# Designing a minibinder against ParE

The target is the plasmid stabilization protein ParE from Pseudomonadaceae, a member of a family of bacterial toxins. Its binding site spans an exposed strand near the N-terminus, the two helices that follow, and part of a later strand.

Target sequence: MLTIALTDKAQSDLEGIHEYYATICGSVVANRIVIDVLGELESLRTFSGLGRRSEFPGVRELVLGRYPYAAPYRVKGDQVQVLRVLHHSMDR

Starting 86-residue binder: DNFFEFEPDVDPNSDTVKVKINGKEYEVPKKKAKEYFKAQDEAEKNPSPESKRKFKKAAKKIKIKNPIIFYIILAVFGVILKALLQ

The predicted pose of the binder on its target:
């Protein structure tokens, strides 16, 4: 069974997302967004092929359905390694 | 690179949500997770000092200090609920 692994950078990305929305919309909304993002990432444990191929070999990218974020990830051994959680404008 | 690993241990008949995170097992009653989402939904739909206070109280009852661990456990519960409704 696959496990989800968040890099330090992915963890920092999630903390930054929370801080941003907590500042502009309050903690209720910020919590909702981060929880929803993590829920979409958890689905990769079952459906690791959901993301599209990226320009980097071996790296796929999950485009989140409800929020303007994408998560580059790779499958290595029994892990789905989530590398980042990036806003679409940062992905450019 | 260091990784923050998590693996849900989902039993639809259990009263708790279990998640193993970096080798340590966390366990939260499903009732408390349901109360959290109910309070969160109310605070989103009808924002007020009262609904925000109830939201904060529901969050504190889960007793997870690390915010990433807290969000992971609730995300796992949200996935479980979605799967049960299908």
């Amino acid at each position: 069974m696959l496990t989800i692994a968040l890099t330090d950078k992915a963890q920092s990305d999630l903390e930054g997302i929370h801080e941003y929305y907590a500042t502009i919309c309050g903690s209720v909304v910020a919590n909702r967004i981060v929880i929803d993002v993590l829920g979409e990432l958890e689905s990769l444990r079952t459906f690791s092929g959901l993301g599209r191929r990226s320009e980097f070999p071996g790296v796929r990218e999950l485009v989140l359905g409800r929020y303007p974020y994408a998560a580059p990830y790779r499958v290595k051994g029994d892990q789905v390694q989530v590398l980042r959680v990036l806003h679409h404008s940062m992905d450019r | 690179d260091n990784f923050f690993e998590f693996e849900p241990d989902v039993d639809p008949n259990s009263d708790t949500v279990k998640v193993k995170i970096n080798g340590k097992e966390y366990e939260v009653p499903k009732k408390k997770a349901k109360e959290y989402f109910k309070a969160q939904d109310e605070a989103e739909k009808n924002p007020s000092p009262e609904s925000k206070r109830k939201f904060k109280k529901a969050a504190k009852k889960i007793k997870i200090k690390n915010p990433i661990i807290f969000y992971i456990i609730l995300a796992v519960f949200g996935v479980i609920l979605k799967a049960l409704l299908q």

The structures here are models, so every effect on binding is a prediction and none is a measurement. Each trial makes changes to the binder that leads so far, called the incumbent.

## 1. What happens with F4N and L74W?

The pair is predicted to destabilize the complex severely. In the starting binder, F4 pairs its strand backbone with target L6 and lies against target Q11, while helix residue L74 touches target I35. The variant has no reliable binding geometry, so lost nonpolar surface at 4 and added bulk at 74 are only possible causes.

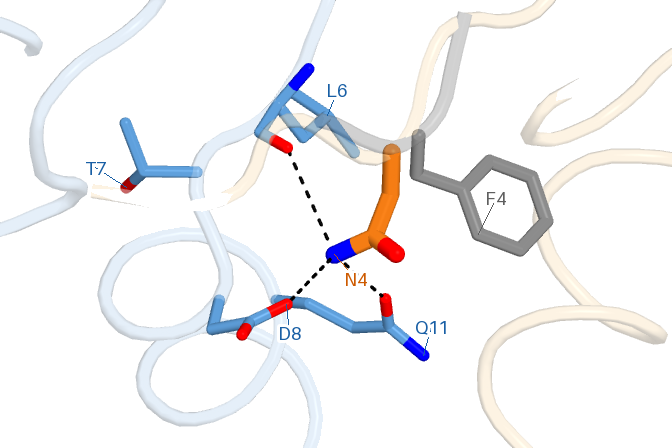
Binder change F4N beside target L6, T7, D8 and Q11, with the old side chain gray, the new one orange and the target blue. Only one of the repeated predictions is pictured each time, with dashes for its possible hydrogen bonds; only those that persist from model to model count as bonds in the text.

## 2. How do F3V, E7S, F55L and L74I fare?

This variant is a much poorer predicted binder, and the model cannot place it with confidence. Binder F3 normally covers target A5, T7 and Q81, E7 meets target T3, and F55 rests on target V28 and N31. Smaller side chains may not reach these partners, and isoleucine may fit helix position 74 differently.

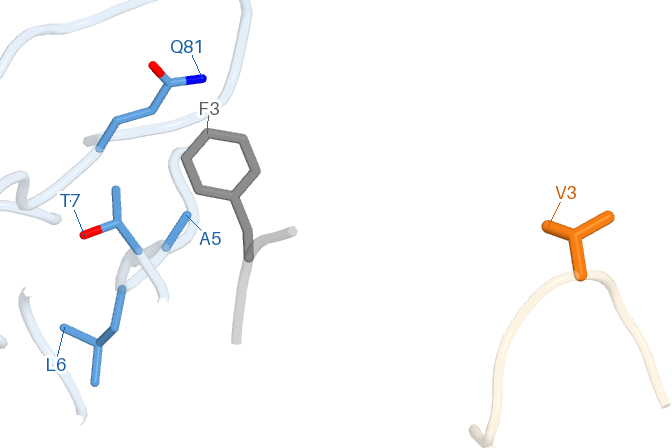
F3V, overlaid on the earlier pose, near target A5, T7 and Q81.

## 3. What comes of E5D, F37Y, Q40V and F70D?

Together they are predicted to destabilize the complex greatly, leaving no dependable pose. Aspartate shortens binder E5, which hydrogen-bonds to target Q79, and valine cannot copy the hydrogen bonds from binder Q40 to target R32 and the V28 backbone. The other changes add polarity near target I35 and N31. Any could contribute.

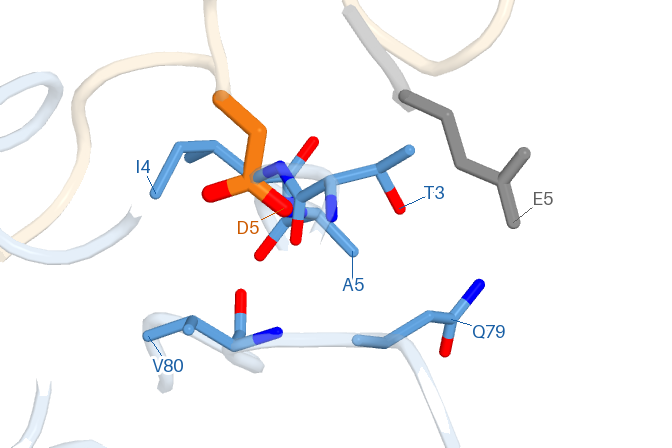
E5D, overlaid on the earlier pose, near target T3, A5 and Q79.

## 4. And with E5N and F6N?

The result is a far poorer predicted binder whose placement is uncertain. Binder F6 pairs with the backbone of target I4 and buries its ring against target I4 and L6. Asparagine offers little nonpolar surface and is a weak strand former, so two in a row may disturb the pairing.

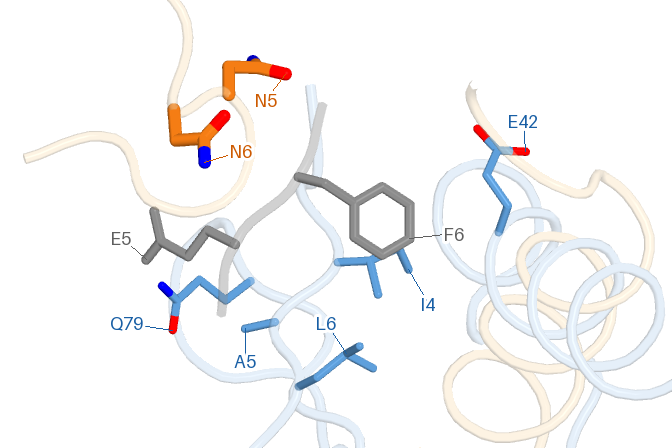
E5N and F6N, overlaid on the earlier pose, near target I4, L6 and Q79.

## 5. Where do F3M and F6Y lead?

They give a better predicted binder, which becomes the incumbent. Binder M3 covers the same target patch as phenylalanine did. Y6 keeps the strand pairing and the packing on target I4 and L6, and adds packing and a backbone-mediated hydrogen bond with target R45. Binder E7 gains a hydrogen bond to target T3, while Q40 loses one to target R32. The R45 contact is a plausible source of the gain, though neither change is tested alone.

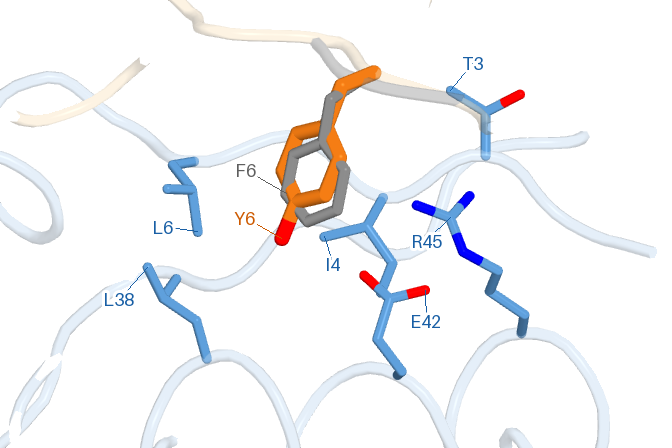
F6Y among target I4, L6, E42 and R45.

## 6. What do Y6L, E7D, P8L and F70Y do?

They are predicted to destabilize the complex substantially. Leucine at 6 preserves backbone pairing but loses tyrosine's packing on target I4, L6 and R45, along with the R45 hydrogen bond. The shorter binder D7 no longer reaches target T3, and Y70 makes no lasting contact. Binder L8 adds packing on target E42, apparently too little to compensate.

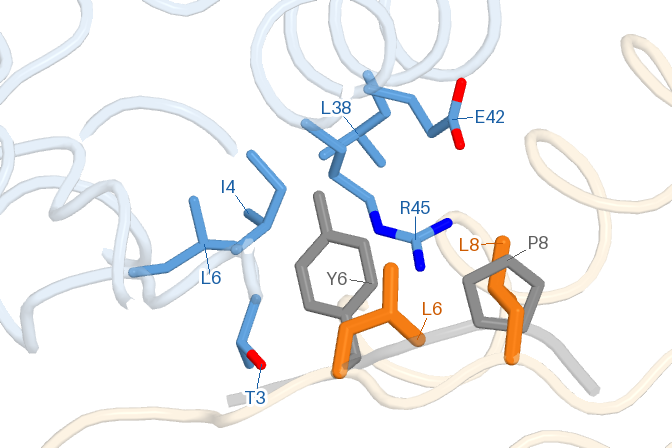
Y6L and P8L near target I4, L6, E42 and R45.

## 7. How about F4I, F37M, K38D and I68M?

This set is predicted to stabilize the complex, and it joins M3 and Y6 in the new incumbent. Binder I4, a good strand former, retains phenylalanine's contacts with target L6 and Q11. In the third helix, M68 trades target E15 for Q11 and L14, arguably better company for a nonpolar chain. M37 gives up target I35, and position 38 stays off the interface. The credit cannot be divided among the four.

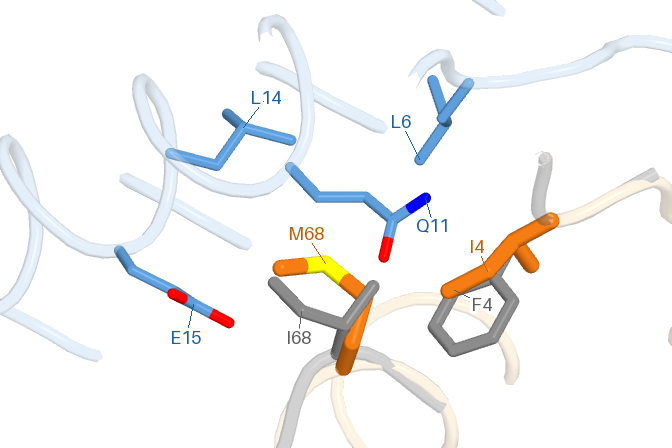
F4I and I68M beside target L6, Q11, L14 and E15.

## 8. What follows from K31E, Y36F, F55Y and L74M?

Predicted binding is essentially unchanged, so the incumbent stays. Binder F36 loses tyrosine's hydrogen bond to target N31, while Y55 gains one to the same residue, so the effects may cancel. Binder F36 and M74 both stay against target I35, and position 31 makes no persistent contact.

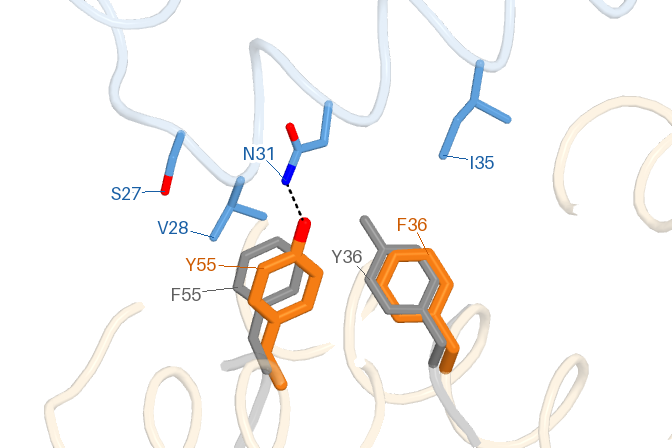
F55Y and Y36F around target V28, N31 and I35.

## 9. What is the effect of D1H and Y6Q?

The variant is a much poorer predicted binder, with no trustworthy pose. Binder D1 only grazes target D8, whereas Y6 is engaged with target I4, L6 and R45. Losing the ring seems the likelier cause, since glutamine can hydrogen-bond but lacks a broad packing face.

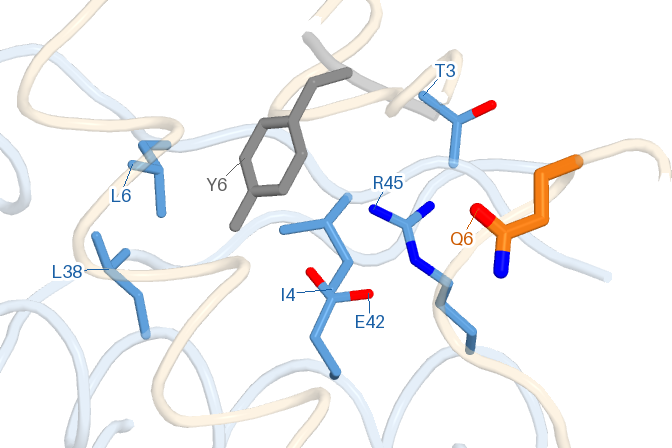
Y6Q, overlaid on the earlier pose, near target I4, L6 and R45.

## 10. How do D1E, N2F, Y6F and Y71F compare?

They are predicted to destabilize the complex. Without their hydroxyls, binder F6 loses target R45 and L6, and F71 keeps its packing but loses hydrogen bonds to target H18 and N31. Binder F2 settles on target A5, T7 and Q81, while M3 leaves T7. Binder E1 forms a backbone hydrogen bond with target D8 but brings like charges together. The lost polar contacts may outweigh the new packing.

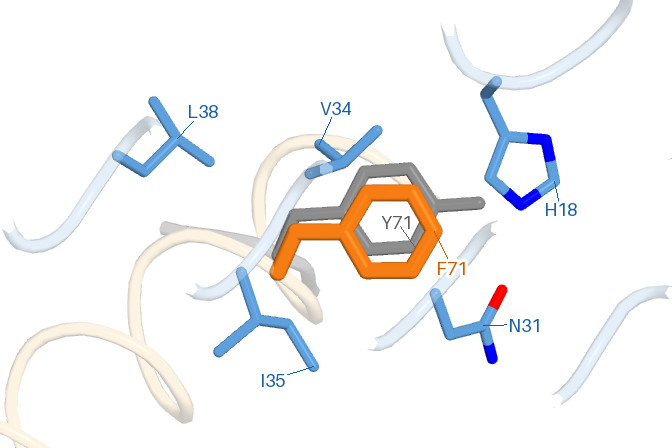
Y71F against target H18, N31, V34 and I35.

## 11. What do D1K and A43P bring?

They make a far poorer predicted binder that finds no convincing position on ParE. Lysine might be expected to suit acidic target D8. However, binder A43 sits in the first helix against target V28, and proline there could distort the helix.

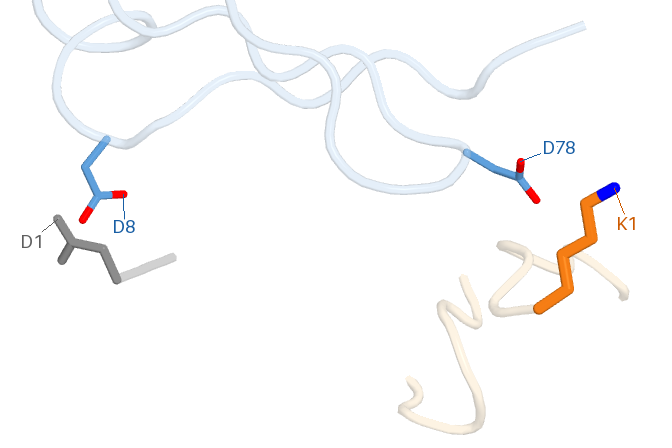
D1K, overlaid on the earlier pose, near target D8 and D78.

## 12. What results from E44M, F70Y, Y71W and L74N?

A large destabilization of the complex is predicted. Binder M44 cannot form glutamate's salt bridge with target R32. The larger W71 still hydrogen-bonds to target N31, but no longer to H18. Binder N74 puts a polar group against target I35, and Y70 remains peripheral. Binder Y36 and A43 also lose their contacts, suggesting that the first helix sits less well.

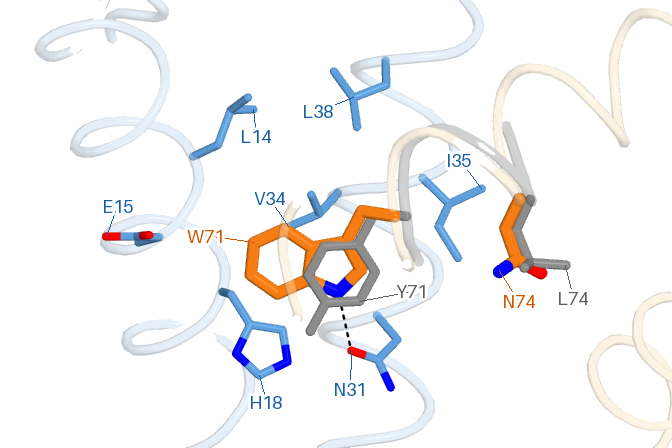
Y71W and L74N near target H18, N31, V34 and I35.

## 13. How do P8W, Y36N, M68K and V79N play out?

The design is a much poorer predicted binder. Binder W8 shifts from target R45 to E42, and N36 loses target N31 and I35. Binder K68 leaves target L14 for E15 and a hydrogen bond to Q11, while N79 bonds to the target I35 backbone. These new polar contacts seem not to repay the lost packing, and Y6 also loses its bond to target R45.

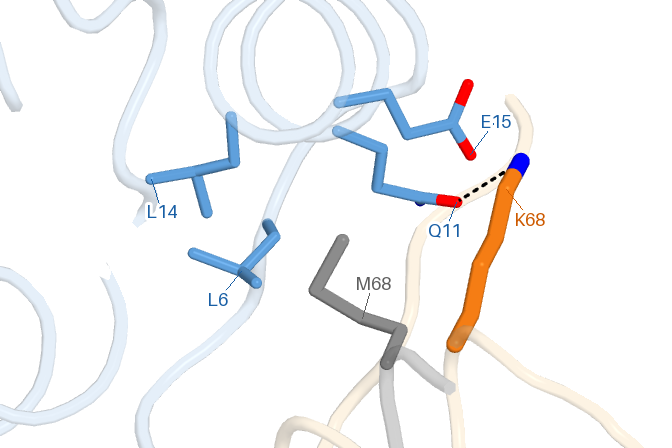
M68K near target Q11, L14 and E15.

## 14. What about E5D, Y6L, E7K and M68L?

This combination is a poorer predicted binder. Binder D5 hydrogen-bonds to target T3 instead of Q79, and K7 merely touches T3. Leucine at 6 packs on target I4 but misses target L6 and R45, while binder L68 no longer reaches target L14. Shorter side chains appear to leave the site less well filled.

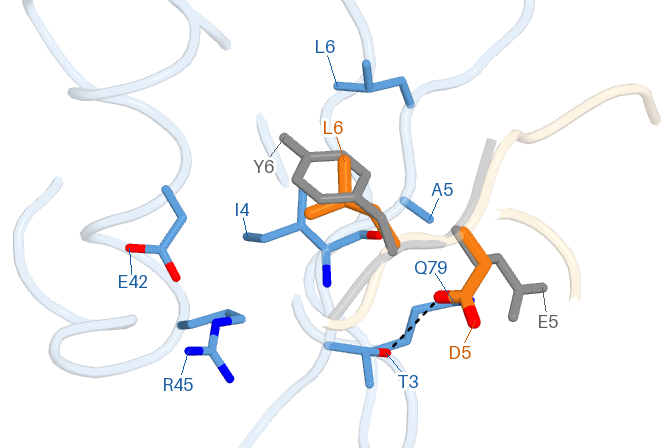
Y6L and E5D near target T3, I4, R45 and Q79.

## 15. Where do I4V, Y36K, A43V and E44M leave the design?

They are predicted to destabilize the complex sharply, and no pose is well supported. Valine trims the binder's surface facing target Q11 at position 4 and may crowd target V28 at position 43. Binder K36 lacks the ring that lay on target I35, and M44 lacks the charge that paired with target R32.

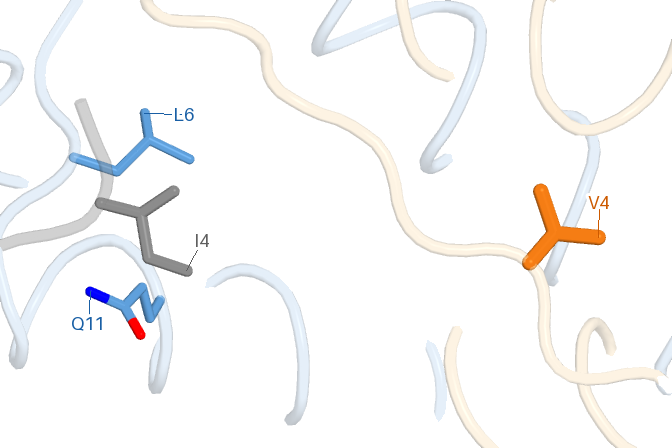
I4V, overlaid on the earlier pose, near target L6 and Q11.

## 16. What happens with D1E and L74Y?

The pair yields a far poorer predicted binder. Binder E1 sits close to the like charge of target D8. Y74 still touches target I35, but binder Y36 loses its packing on I35 and Y71 its packing on target N31. The bulky ring may be displacing its neighbors, although these modest shifts do not fully explain so large a drop.

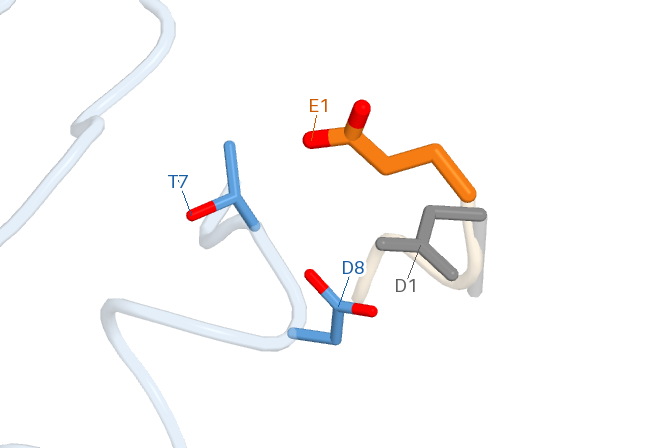
D1E beside target T7 and D8.

## What ParE wants from a binder

The best design comes from trial 7 and carries F3M, F4I, F6Y, F37M, K38D and I68M. It is a far better predicted binder than the start, with a confidently modeled interface.

Final sequence: DNMIEYEPDVDPNSDTVKVKINGKEYEVPKKKAKEYMDAQDEAEKNPSPESKRKFKKAAKKIKIKNPMIFYIILAVFGVILKALLQ

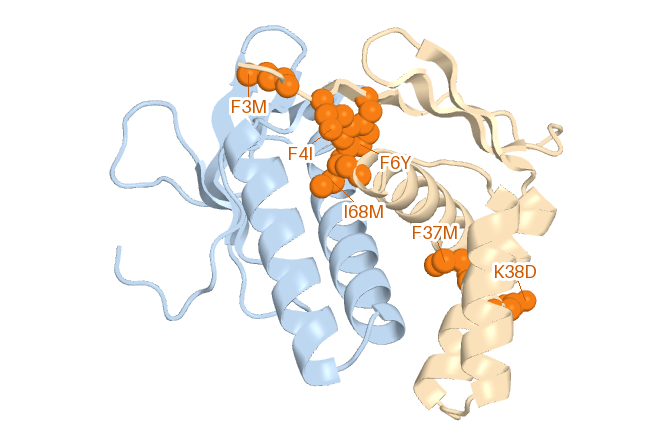
The final complex, with the target pale blue, the binder pale orange and side chains that differ from the start as orange spheres.

The predictions favor a binder strand that pairs with target I4 and L6, with a sizable nonpolar residue at binder position 4 and tyrosine at 6 to reach target R45. Methionine suits position 3, and glutamates at 5 and 7 reach target Q79 and T3.

On the helical face, they favor binder Y71 bonding to target H18 and N31, M68 reaching target L14, and acidic D41 and E44 pairing with target R32. Aromatic rings fit binder positions 36 and 55, with a hydroxyl on one of them to meet target N31. Alanine fits at 43 against target V28, and leucine or methionine at 74 against target I35.

They disfavor designs with a nonaromatic residue at binder position 6 or 36, a large ring or polar group at 74, proline at 43, or no charge at 44. Because every change is tested alongside others, these preferences remain inferences.